Let's start with the two sequences, each numbered simply from one along its own chain, not by an antibody scheme.

Target, a bacterial phytanoyl-CoA dioxygenase, possibly one domain of it: MDHLIMKQKTTRQTYLDKGFVCLRKFLDAREIAICQEKIREFIEGLIPQLPRDHVFYEDRETLSTLKQIQQMQDHCPWCDEFMNGKPRALAEELMGKGVVASNMQYFNKPPLAGRPTPPHQDGYYFKLHPPEALTMWLALDEVNEENGCIRYVSGSHRDGLRPHGPTGTLGFSQGVTDFGRPEDLSREEVVHAAPGDLLVHDSMTIHRAEGNTSASRNRRALGFIFYSEDAQEDERAKEDYRREAQRQQEGKI
Starting binder, a nanobody: QVKLEESGGGLVQAGGSLRLSCAASGSTFGISDMGWFRQAPGKEREFVADISLIRGSTYYADSVKGRFTIYRDNYKNTVYLQMNSLKPEDTAVYYCNAFAMKPFLVYWGQGTQVTVSS

Predicted complex (target, then binder):
């Protein structure tokens, strides 16, 4: 008990200080193997039952180009139970309050085709008030700079929302427009991961991801988004974003 | 490219009901919200209802709350607006709207006329 309590405090202290934390072997070898099998079963068996706006293929005629799945917890009892187990318990510890399980996601950067993810803050997309949310990222593959690892700007969660604008990147059309300040680069940490490692970041932490330049390795991960019990969707912010998107469309054409 | 096709408009007596449909086709991945706006002659286009396609949460203008219900069909990329207890003030062209966070685009339908007679 003492070891667990001390470990949780150390983990939470790191998270609060840096805006992210890495938990090595969050799933042990047996747990990650079960998880990988369940995800394989999901992809092979449940995708035909999903809304088309919840599944993304680079080429819908080529099944191996699957890149994203959304809302897995709504379609899979195992996924729902898993998200509400160890991930939820950790989210409550890190936030110090109850949470809402918002979205379980699948991500893949396939070999040679996975493009870099531009620098951004998840809170820009979540549109919450207060912006109290976190994203968990569970590695399903070995991850390093060659195949699409994540870079976090340590402490950036304390600096508020940066300006976001068009990036030209499919899937992440809005990113931090003034990224590249000396402090962004000096505080950036490159994070490698093994299967079963969990990365967790605050919704306001600036992060980006490498592209996948490996010849043969995938970079697959599961995402888990939790909102604090106090966070509410900001409908005015949603409307402002809709109007901004309209303006950007008109400026292009 | 996303195309939105509305249907279900028409003429109805006050107190009656209509159901509008909006079918989305094309490159629909990334649409996070769908909803309805309306425009009466000589007035600005106004918000009616919205549904998050990610979370399923719904939001309504005060003028329609309790009378209108927005919901989706998960398998057809179709959103519906059930309009009950219709009033002459609900007469307008109703436009389907979709918002995609990625690639950060807004789409509009052509509109469908709803006319509520006394």
């Amino acid at each position: 008990m003492d070891h667990l309590i001390m470990k949780q405090k150390t983990t939470r202290q790191t998270y609060l200080d840096k805006g992210f934390v890495c938990l090595r072997k969050f799933l042990d070898a047996r747990e990650i193997a079960i998880c990988q099998e369940k995800i394989r079963e999901f992809i092979e068996g449940l995708i035909p039952q999903l809304p088309r706006d919840h599944v993304f293929y680079e080429d819908r005629e080529t099944l191996s180009t699957l890149k994203q799945i959304q809302q897995m917890q709504d379609h899979c009892p195992w996924c729902d139970e898993f998200m509400n187990g160890k991930p939820r318990a950790l989210a409550e510890e890190l936030m110090g309050k109850g949470v809402v399980a918002s979205n379980m996601q699948y991500f893949n950067k396939p070999p040679l085709a996975g493009r870099p993810t531009p620098p951004h803050q998840d809170g820009y997309y979540f549109k919450l008030h207060p912006p109290e949310a976190l994203t968990m990222w569970l590695a399903l593959d070995e991850v390093n700079e060659e195949n699409g690892c994540i870079r976090y700007v340590s402490g950036s969660h304390r600096d508020g929302l940066r300006p976001h604008g068009p990036t030209g990147t499919l899937g992440f059309s809005q990113g931090v427009t003034d990224f590249g300040r000396p402090e962004d680069l000096s505080r950036e940490e490159v994070v490698h991961a093994a299967p079963g490692d969990l990365l967790v970041h605050d919704s306001m932490t600036i992060h980006r991801a490498e592209g996948n330049t490996s010849a043969s390795r995938n970079r697959r991960a599961l995402g888990f988004i939790f909102y604090s019990e106090d966070a509410q969707e900001d409908e005015r912010a949603k409307e402002d974003y809709r109007r901004e998107a309209q303006r950007q469309q008109e400026g292009k054409i | 490219q996303v195309k939105l096709e509305e249907s279900g408009g028409g003429l109805v007596q006050a107190g009656g009901s209509l159901r509008l449909s909006c079918a989305a086709s094309g490159s629909t991945f990334g649409i996070s919200d769908m909803g309805w706006f309306r425009q009466a002659p000589g007035k600005e286009r106004e918000f009616v209802a919205d549904i998050s396609l990610i979370r399923g949460s719904t939001y309504y203008a005060d003028s329609v709350k309790g009378r209108f219900t927005i919901y989706r069909d998960n398998y057809k990329n179709t959103v519906y607006l059930q309009m009950n207890s219709l009033k002459p003030e609900d007469t307008a062209v109703y436009y389907c709207n979709a918002f995609a966070m990625k690639p950060f685009l807004v789409y509009w339908g052509q509109g469908t006329q709803v006319t509520v007679s006394s």

Everything I describe, structures and outcomes alike, is computed and not measured; the binding effects are plausible, but they are only predictions.

Now the site. On the target, a long helix carries Glu235, Lys238, Tyr241, Arg242, Ala245 and Gln249, so it mixes charge with greasy patches. Beside it lie the helical residues Tyr124 and Tyr125, the loop at Ser173 and Gln174, and strands holding Val55, Phe56 and Gln68.

The starting nanobody meets this with all three of its variable loops. In the first, Phe29 packs on the target's Val55 and Phe56, and Asp33 pairs with Lys238. In the second, Asp50 pairs with the target's Arg242 but sits near Glu235, a like charge, while Arg55 pairs with Glu233. In the third, Phe99, Met101 and Phe104 all pack on the target's Tyr241. This is our first reference.

Trial 1 is in the third loop. For this binder, L105K is predicted to hinder binding badly. Leu105 packs on the target's Gln249. With Lys105, the model settles on no placement we can trust, so there are no new contacts to read, and the old one alone doesn't explain so large a drop. The reference stays.

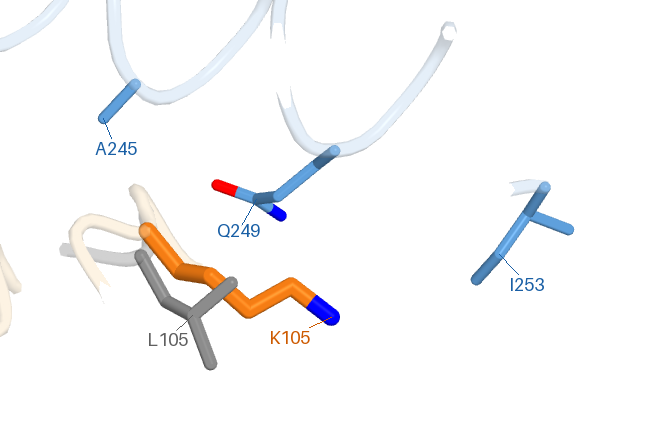
Close-up of L105K, with the old side chain in gray, the new one in orange and the target's Ala245, Gln249 and Ile253 in blue. Each close-up shows one of several predicted models, with close polar atoms joined by dashes; only those that persist from model to model count as bonds in the text.

Trial 2 moves two residues back. Introducing P103E into the binder greatly increases its predicted affinity for the target. Pro103 only grazes the target's Ser173. Glu103 packs on Leu170, its side chain hydrogen-bonds to the backbone of Gly171, and its own backbone bonds to Ser173. The likely reason is that glutamate offers a polar group that proline lacks. Not everything improves: the binder's Asn97 loses its hydrogen bond to the target's Arg242. P103E joins the reference.

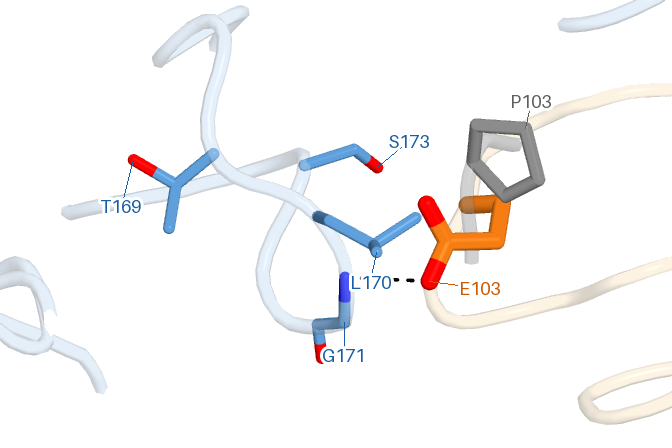
Close-up of P103E beside the target's Thr169, Leu170, Gly171 and Ser173.

Trial 3 pairs mutations in the first and second loops. The verdict on F29Y with I54K is reduced binding, as predicted. Tyr29 keeps most of the packing of Phe29 and adds hydrogen bonds to the target's Gln68 and Gln70. Lys54, like Ile54, makes only light contact around Gln71. Elsewhere, the binder's Arg55 loses its salt bridge with Glu233, which may be part of the cost. The trial can't say which mutation is to blame, and the reference stays.

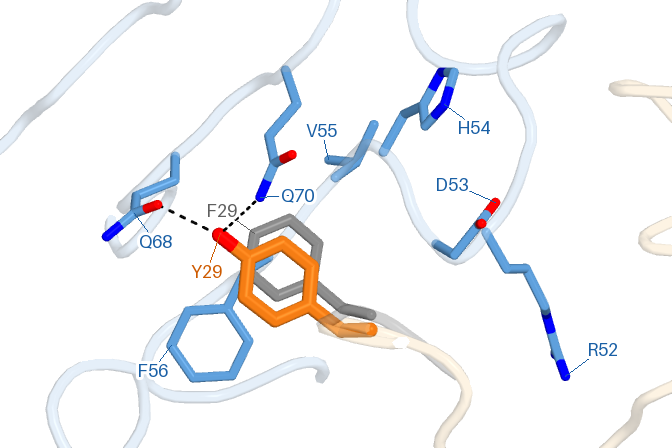
Close-up of F29Y with the target's Arg52, Asp53, His54, Val55, Phe56, Gln68 and Gln70.

Trial 4 has two mutations in the first loop. For this binder, F29G with D33E is predicted to hinder binding severely. Phe29 packs across the target's His54, Val55, Phe56, Gln68 and Gln70; Gly29 holds nothing steadily, presumably because it has no side chain to pack. Asp33 pairs with Lys238, whereas Glu33 pairs with a different lysine, Lys38, as the whole pose shifts. The two effects can't be separated. The reference stays.

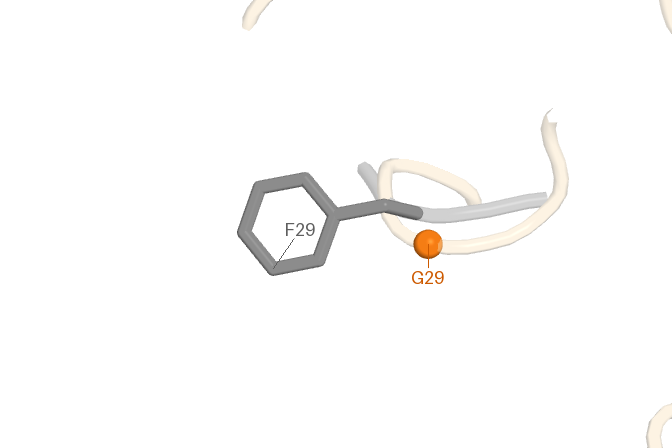
Close-up of F29G, where no target residue lies close enough to be drawn.

Trial 5 returns to the third loop. Introducing F99L and L105K together into the binder increases its predicted affinity for the target. Phe99 packs on the target's Tyr241 and Arg242; Leu99 packs on Lys238 and Arg242. Lys105 only brushes Ala245 and Gln249. Elsewhere, the binder's Asp50 gains a salt bridge with Lys238, and Asn97 regains its hydrogen bond to Arg242. That extra charge pairing may help. Remember that L105K did badly alone on the starting design, so its effect seems to depend on its surroundings. Both mutations join the reference.

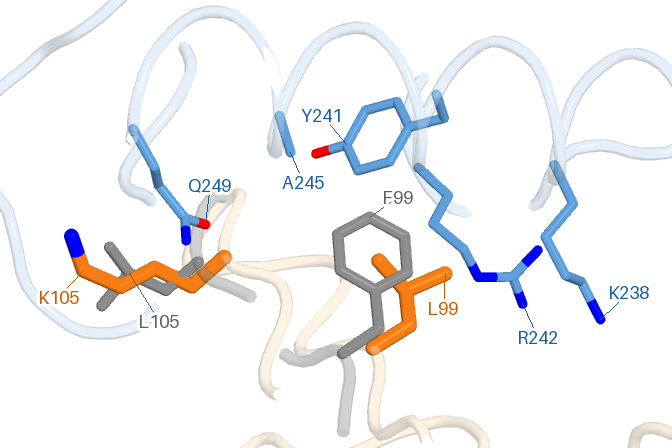
Close-up of F99L and L105K with the target's Lys238, Tyr241, Arg242, Ala245 and Gln249.

Trial 6 is a single mutation next door. The verdict on F104Y is essentially unchanged binding, again a prediction. Phe104 packs on the target's Gln174, Tyr241, Glu244, Ala245 and Gln248, and its backbone bonds to Ser173. Tyr104 does all of that too. The two side chains are both aromatic and similar in size, which probably explains the tie. The reference stays.

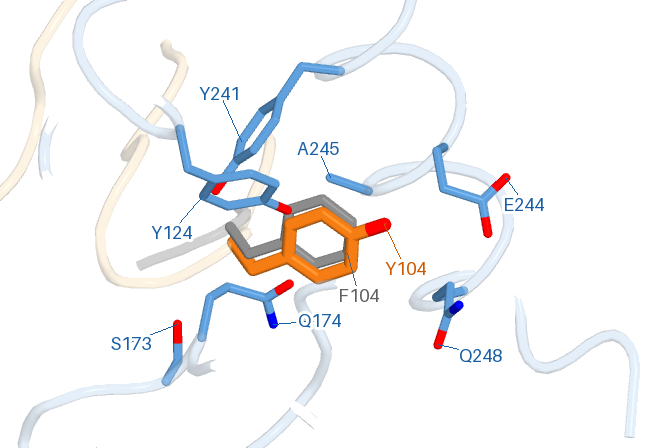
Close-up of F104Y with the target's Tyr124, Ser173, Gln174, Tyr241, Glu244, Ala245 and Gln248.

Trial 7 changes two neighbors. For this binder, E103P with F104L is predicted to help binding. Pro103 gives up glutamate's bonds and merely grazes the target's Ser173 and Gln174. Leu104 still packs on Tyr241, Glu244 and Ala245, while its backbone bond moves to Gln174. In the first loop, Ser32 gains a hydrogen bond to the target's Lys127, and Asp33 a salt bridge with it. These new polar contacts may outweigh what glutamate loses, but the pair can't be split. Both mutations join the reference.

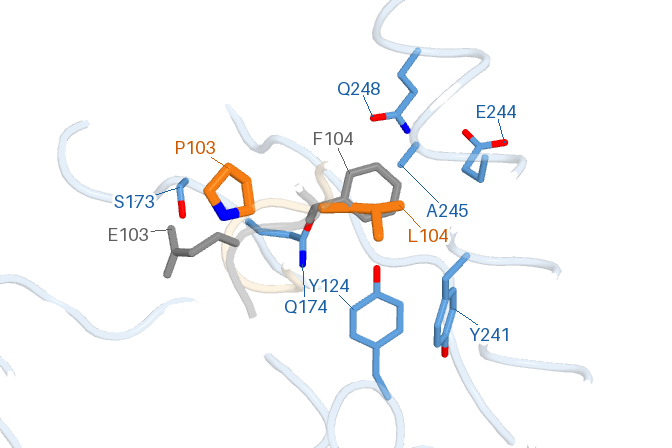
Close-up of E103P and F104L with the target's Tyr124, Ser173, Gln174, Tyr241, Glu244, Ala245 and Gln248.

Trial 8 reaches across two loops. Introducing D50Y and M101F together into the binder sharply decreases its predicted affinity for the target. Asp50 pairs with the target's Lys238 and Arg242, and Met101 packs on Tyr124, Tyr125 and Tyr241. The variant has no reliable pose. Tyrosine can't replace aspartate's negative charge, which may matter here, but M101F could be equally at fault. The reference stays.

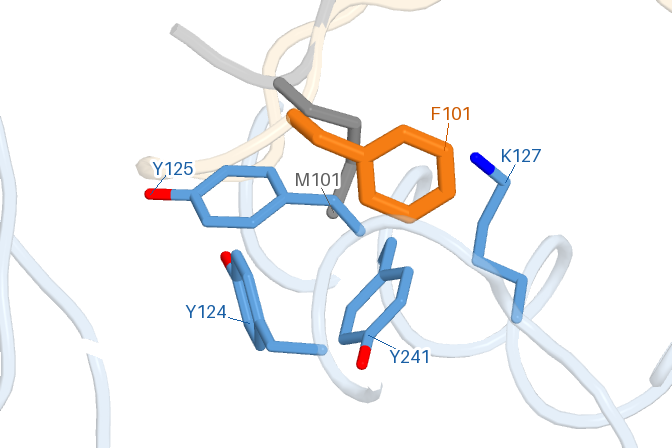
Close-up of M101F with the target's Tyr124, Tyr125, Lys127 and Tyr241.

Trial 9 keeps to the third loop. The verdict on M101I with P103E is much reduced binding, by prediction. Ile101 touches the target's Lys127 and Tyr241 but loses Tyr124 and Tyr125. Glu103 recovers its contacts with Leu170, Gly171 and Ser173. Meanwhile, the binder's Ser32 and Asp33 both let go of Lys127, a plausible part of the loss. The reference stays.

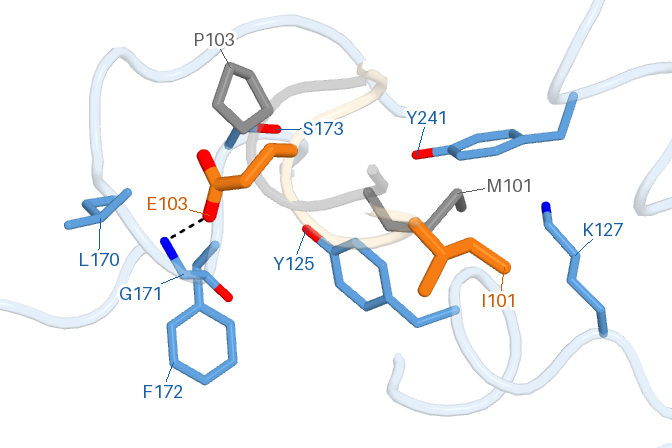
Close-up of M101I and P103E with the target's Tyr125, Lys127, Leu170, Gly171, Phe172, Ser173 and Tyr241.

Trial 10 puts a starting residue back. For this binder, L104F is predicted to hinder binding strongly. Leu104 packs on the target's Tyr241, Glu244 and Ala245; for Phe104, no trustworthy pose emerges. The contacts don't say why, especially as phenylalanine sits here in earlier references. The surroundings evidently count. The reference stays.

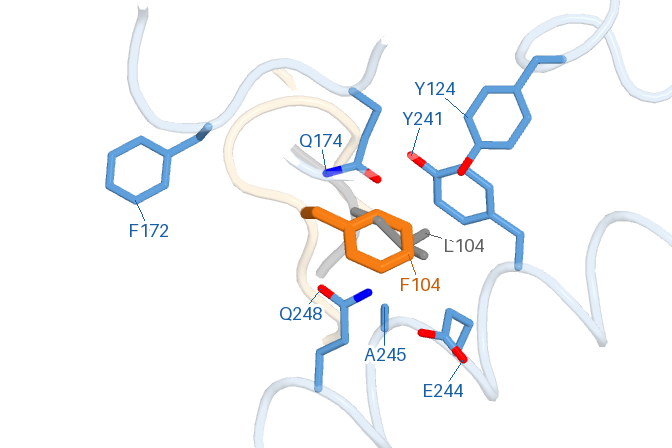
Close-up of L104F with the target's Tyr124, Phe172, Gln174, Tyr241, Glu244, Ala245 and Gln248.

Trial 11 combines two third-loop mutations. Introducing M101I and L104F into the binder greatly decreases its predicted affinity for the target. Ile101 keeps only Tyr125 of Met101's three tyrosines. Phe104 packs more widely than Leu104, adding the target's Gln174 and Gln248, yet that doesn't rescue the design. The binder's Ser32 and Asp33 again lose Lys127, which may contribute. The reference stays.

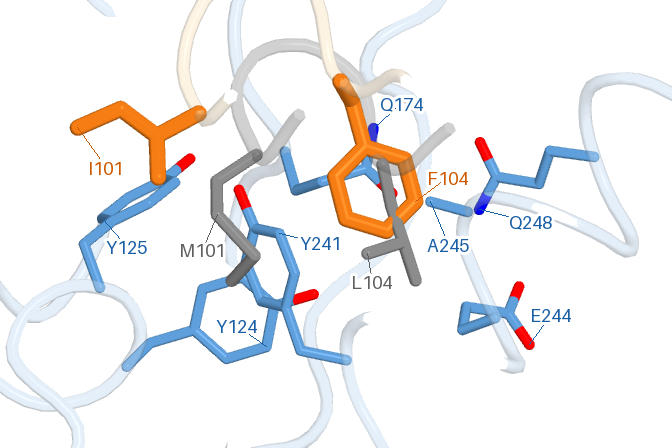
Close-up of M101I and L104F with the target's Tyr124, Tyr125, Gln174, Tyr241, Glu244, Ala245 and Gln248.

Trial 12 takes one of those mutations by itself. The verdict on M101I is greatly reduced binding, still as a prediction. Met101 packs on the target's Tyr124, Tyr125 and Tyr241, and its backbone bonds to Gln174. Ile101 yields no dependable pose. Both residues are greasy, so greasiness alone seems insufficient; isoleucine's shorter side chain may be the problem. The reference stays.

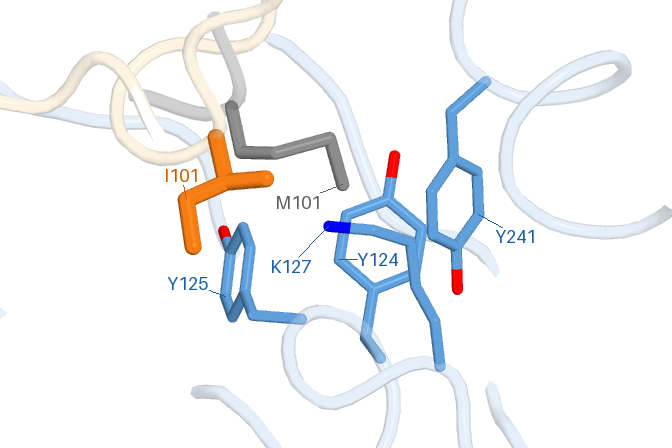
Close-up of M101I with the target's Tyr124, Tyr125, Lys127 and Tyr241.

Trial 13 changes positions 103 and 104. For this binder, P103E with L104P is predicted to hinder binding. Glu103 now makes only light contact with the target's Gly171, Phe172 and Ser173. Pro104 still packs on Tyr241 and Ala245 but loses Leu104's backbone bond to Gln174, perhaps because proline's backbone is less able to hydrogen-bond. The binder's Ser32 and Asp33 also lose Lys127. The reference stays.

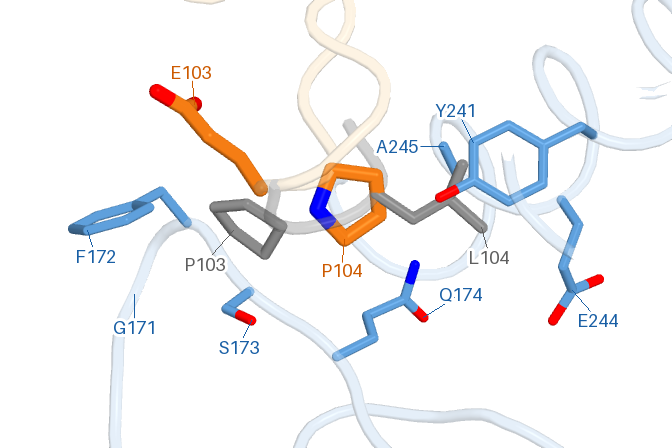
Close-up of P103E and L104P with the target's Gly171, Phe172, Ser173, Gln174, Tyr241, Glu244 and Ala245.

Trial 14 spans the second and third loops. Introducing I54S and M101F into the binder strongly decreases its predicted affinity for the target. Ile54 bonds through its backbone to the target's Gln71, and Met101 packs on the three tyrosines. Neither new residue has a pose worth reading, so the contacts leave the cause open. The reference stays.

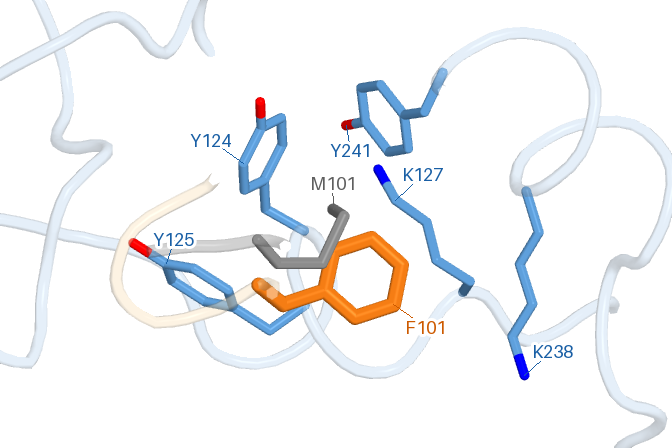
Close-up of M101F with the target's Tyr124, Tyr125, Lys127, Lys238 and Tyr241.

Trial 15 joins the first and second loops. The verdict on D33L with I54K is far weaker binding, as modelled. Asp33 pairs with the target's Lys127 and Lys238. Leucine carries no charge to answer those lysines, a likely handicap, though no reliable pose confirms it and I54K shares the trial. The reference stays.

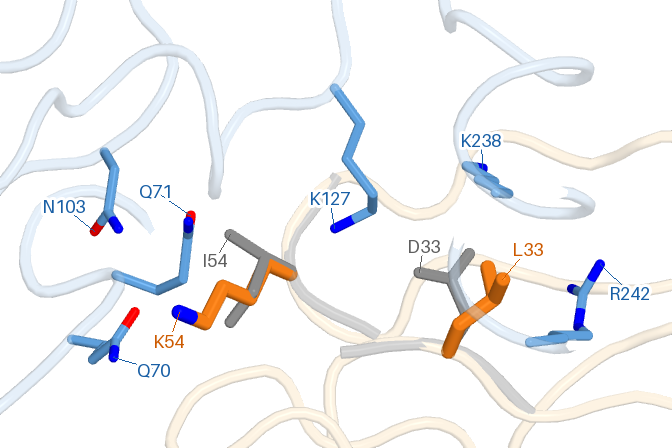
Close-up of D33L and I54K with the target's Gln70, Gln71, Asn103, Lys127, Lys238 and Arg242.

Trial 16 links the first and third loops. For this binder, D33A with L104F is predicted to hinder binding severely. Alanine, too, is uncharged and would forfeit Asp33's salt bridges. But L104F does just as badly alone, so this tells us little about D33A, and the model again commits to no pose. The reference stays.

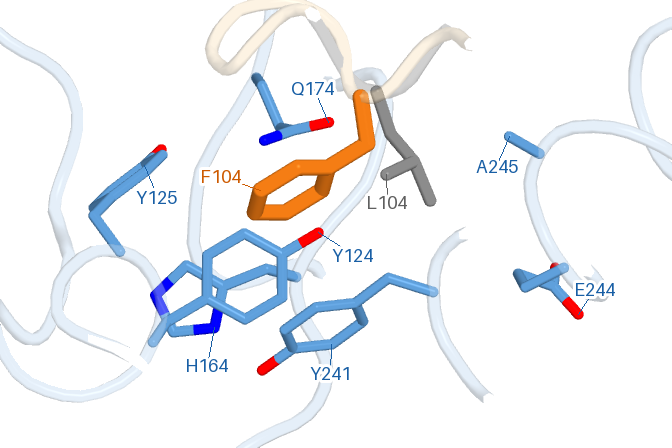
Close-up of L104F with the target's Tyr124, Tyr125, His164, Gln174, Tyr241, Glu244 and Ala245.

Trial 17 touches the first two loops. Introducing T28S and Y59L into the binder greatly decreases its predicted affinity for the target. Ser28 grazes the target's Asp53 just as Thr28 does, and Leu59 still packs on Glu235 as Tyr59 does. Farther off, the backbones of Met101 and Leu104 lose their bonds to Gln174. Those losses hardly seem enough to explain so large a drop. The reference stays.

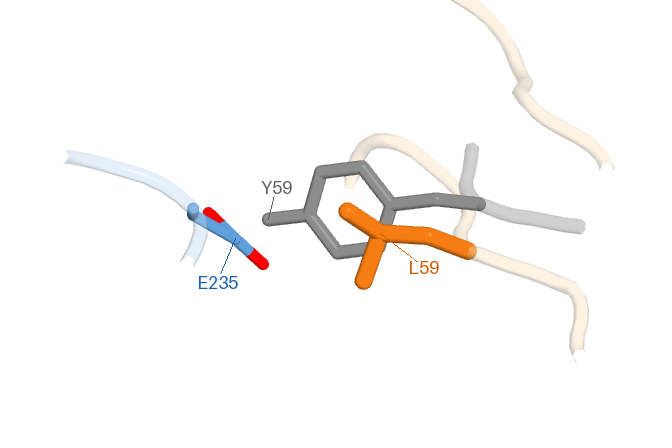
Close-up of Y59L with the target's Glu235.

So the best design is the reference from trial 7. It differs from the start by F99L, F104L and L105K, and is predicted to bind far better.

Final binder: QVKLEESGGGLVQAGGSLRLSCAASGSTFGISDMGWFRQAPGKEREFVADISLIRGSTYYADSVKGRFTIYRDNYKNTVYLQMNSLKPEDTAVYYCNALAMKPLKVYWGQGTQVTVSS

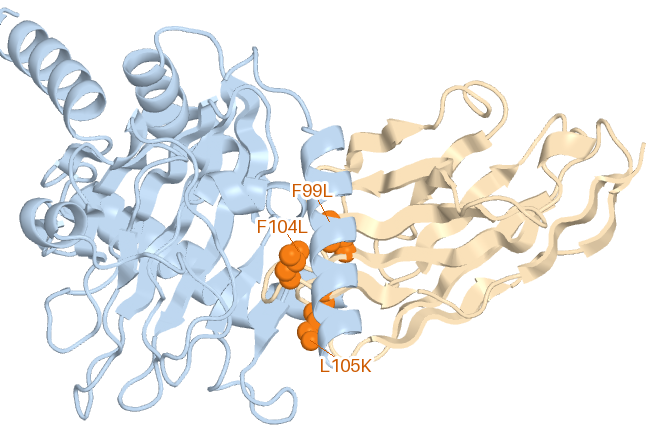
The whole final complex, target in pale blue and binder in pale orange, with the side chains that differ from the start as orange spheres.

What does this target want from a binder? The predictions favor a negative charge at 33 and 50, facing the target's Lys127, Lys238 and Arg242. Every replacement there does worse, though always alongside another mutation. At 55, they favor a positive arginine for Glu233.

At 101, keep methionine against the tyrosines: isoleucine fails alone, and phenylalanine fails in both its pairings. At 104, leucine suits the final design, where phenylalanine is costly, although phenylalanine and tyrosine tie in an earlier one. At 29, a large aromatic for the target's Phe56 and Gln68 looks sensible; glycine and tyrosine both do worse, but only in pairs.

Position 103 depends on context: glutamate helps early, yet proline returns in the best design. Leu99 and Lys105 arrive together, so neither earns separate credit, and Lys105 does badly alone at the start. Avoid, then, stripping charge from 33 or 50, reshaping 101, or assuming that a mutation keeps its value when its neighbors change.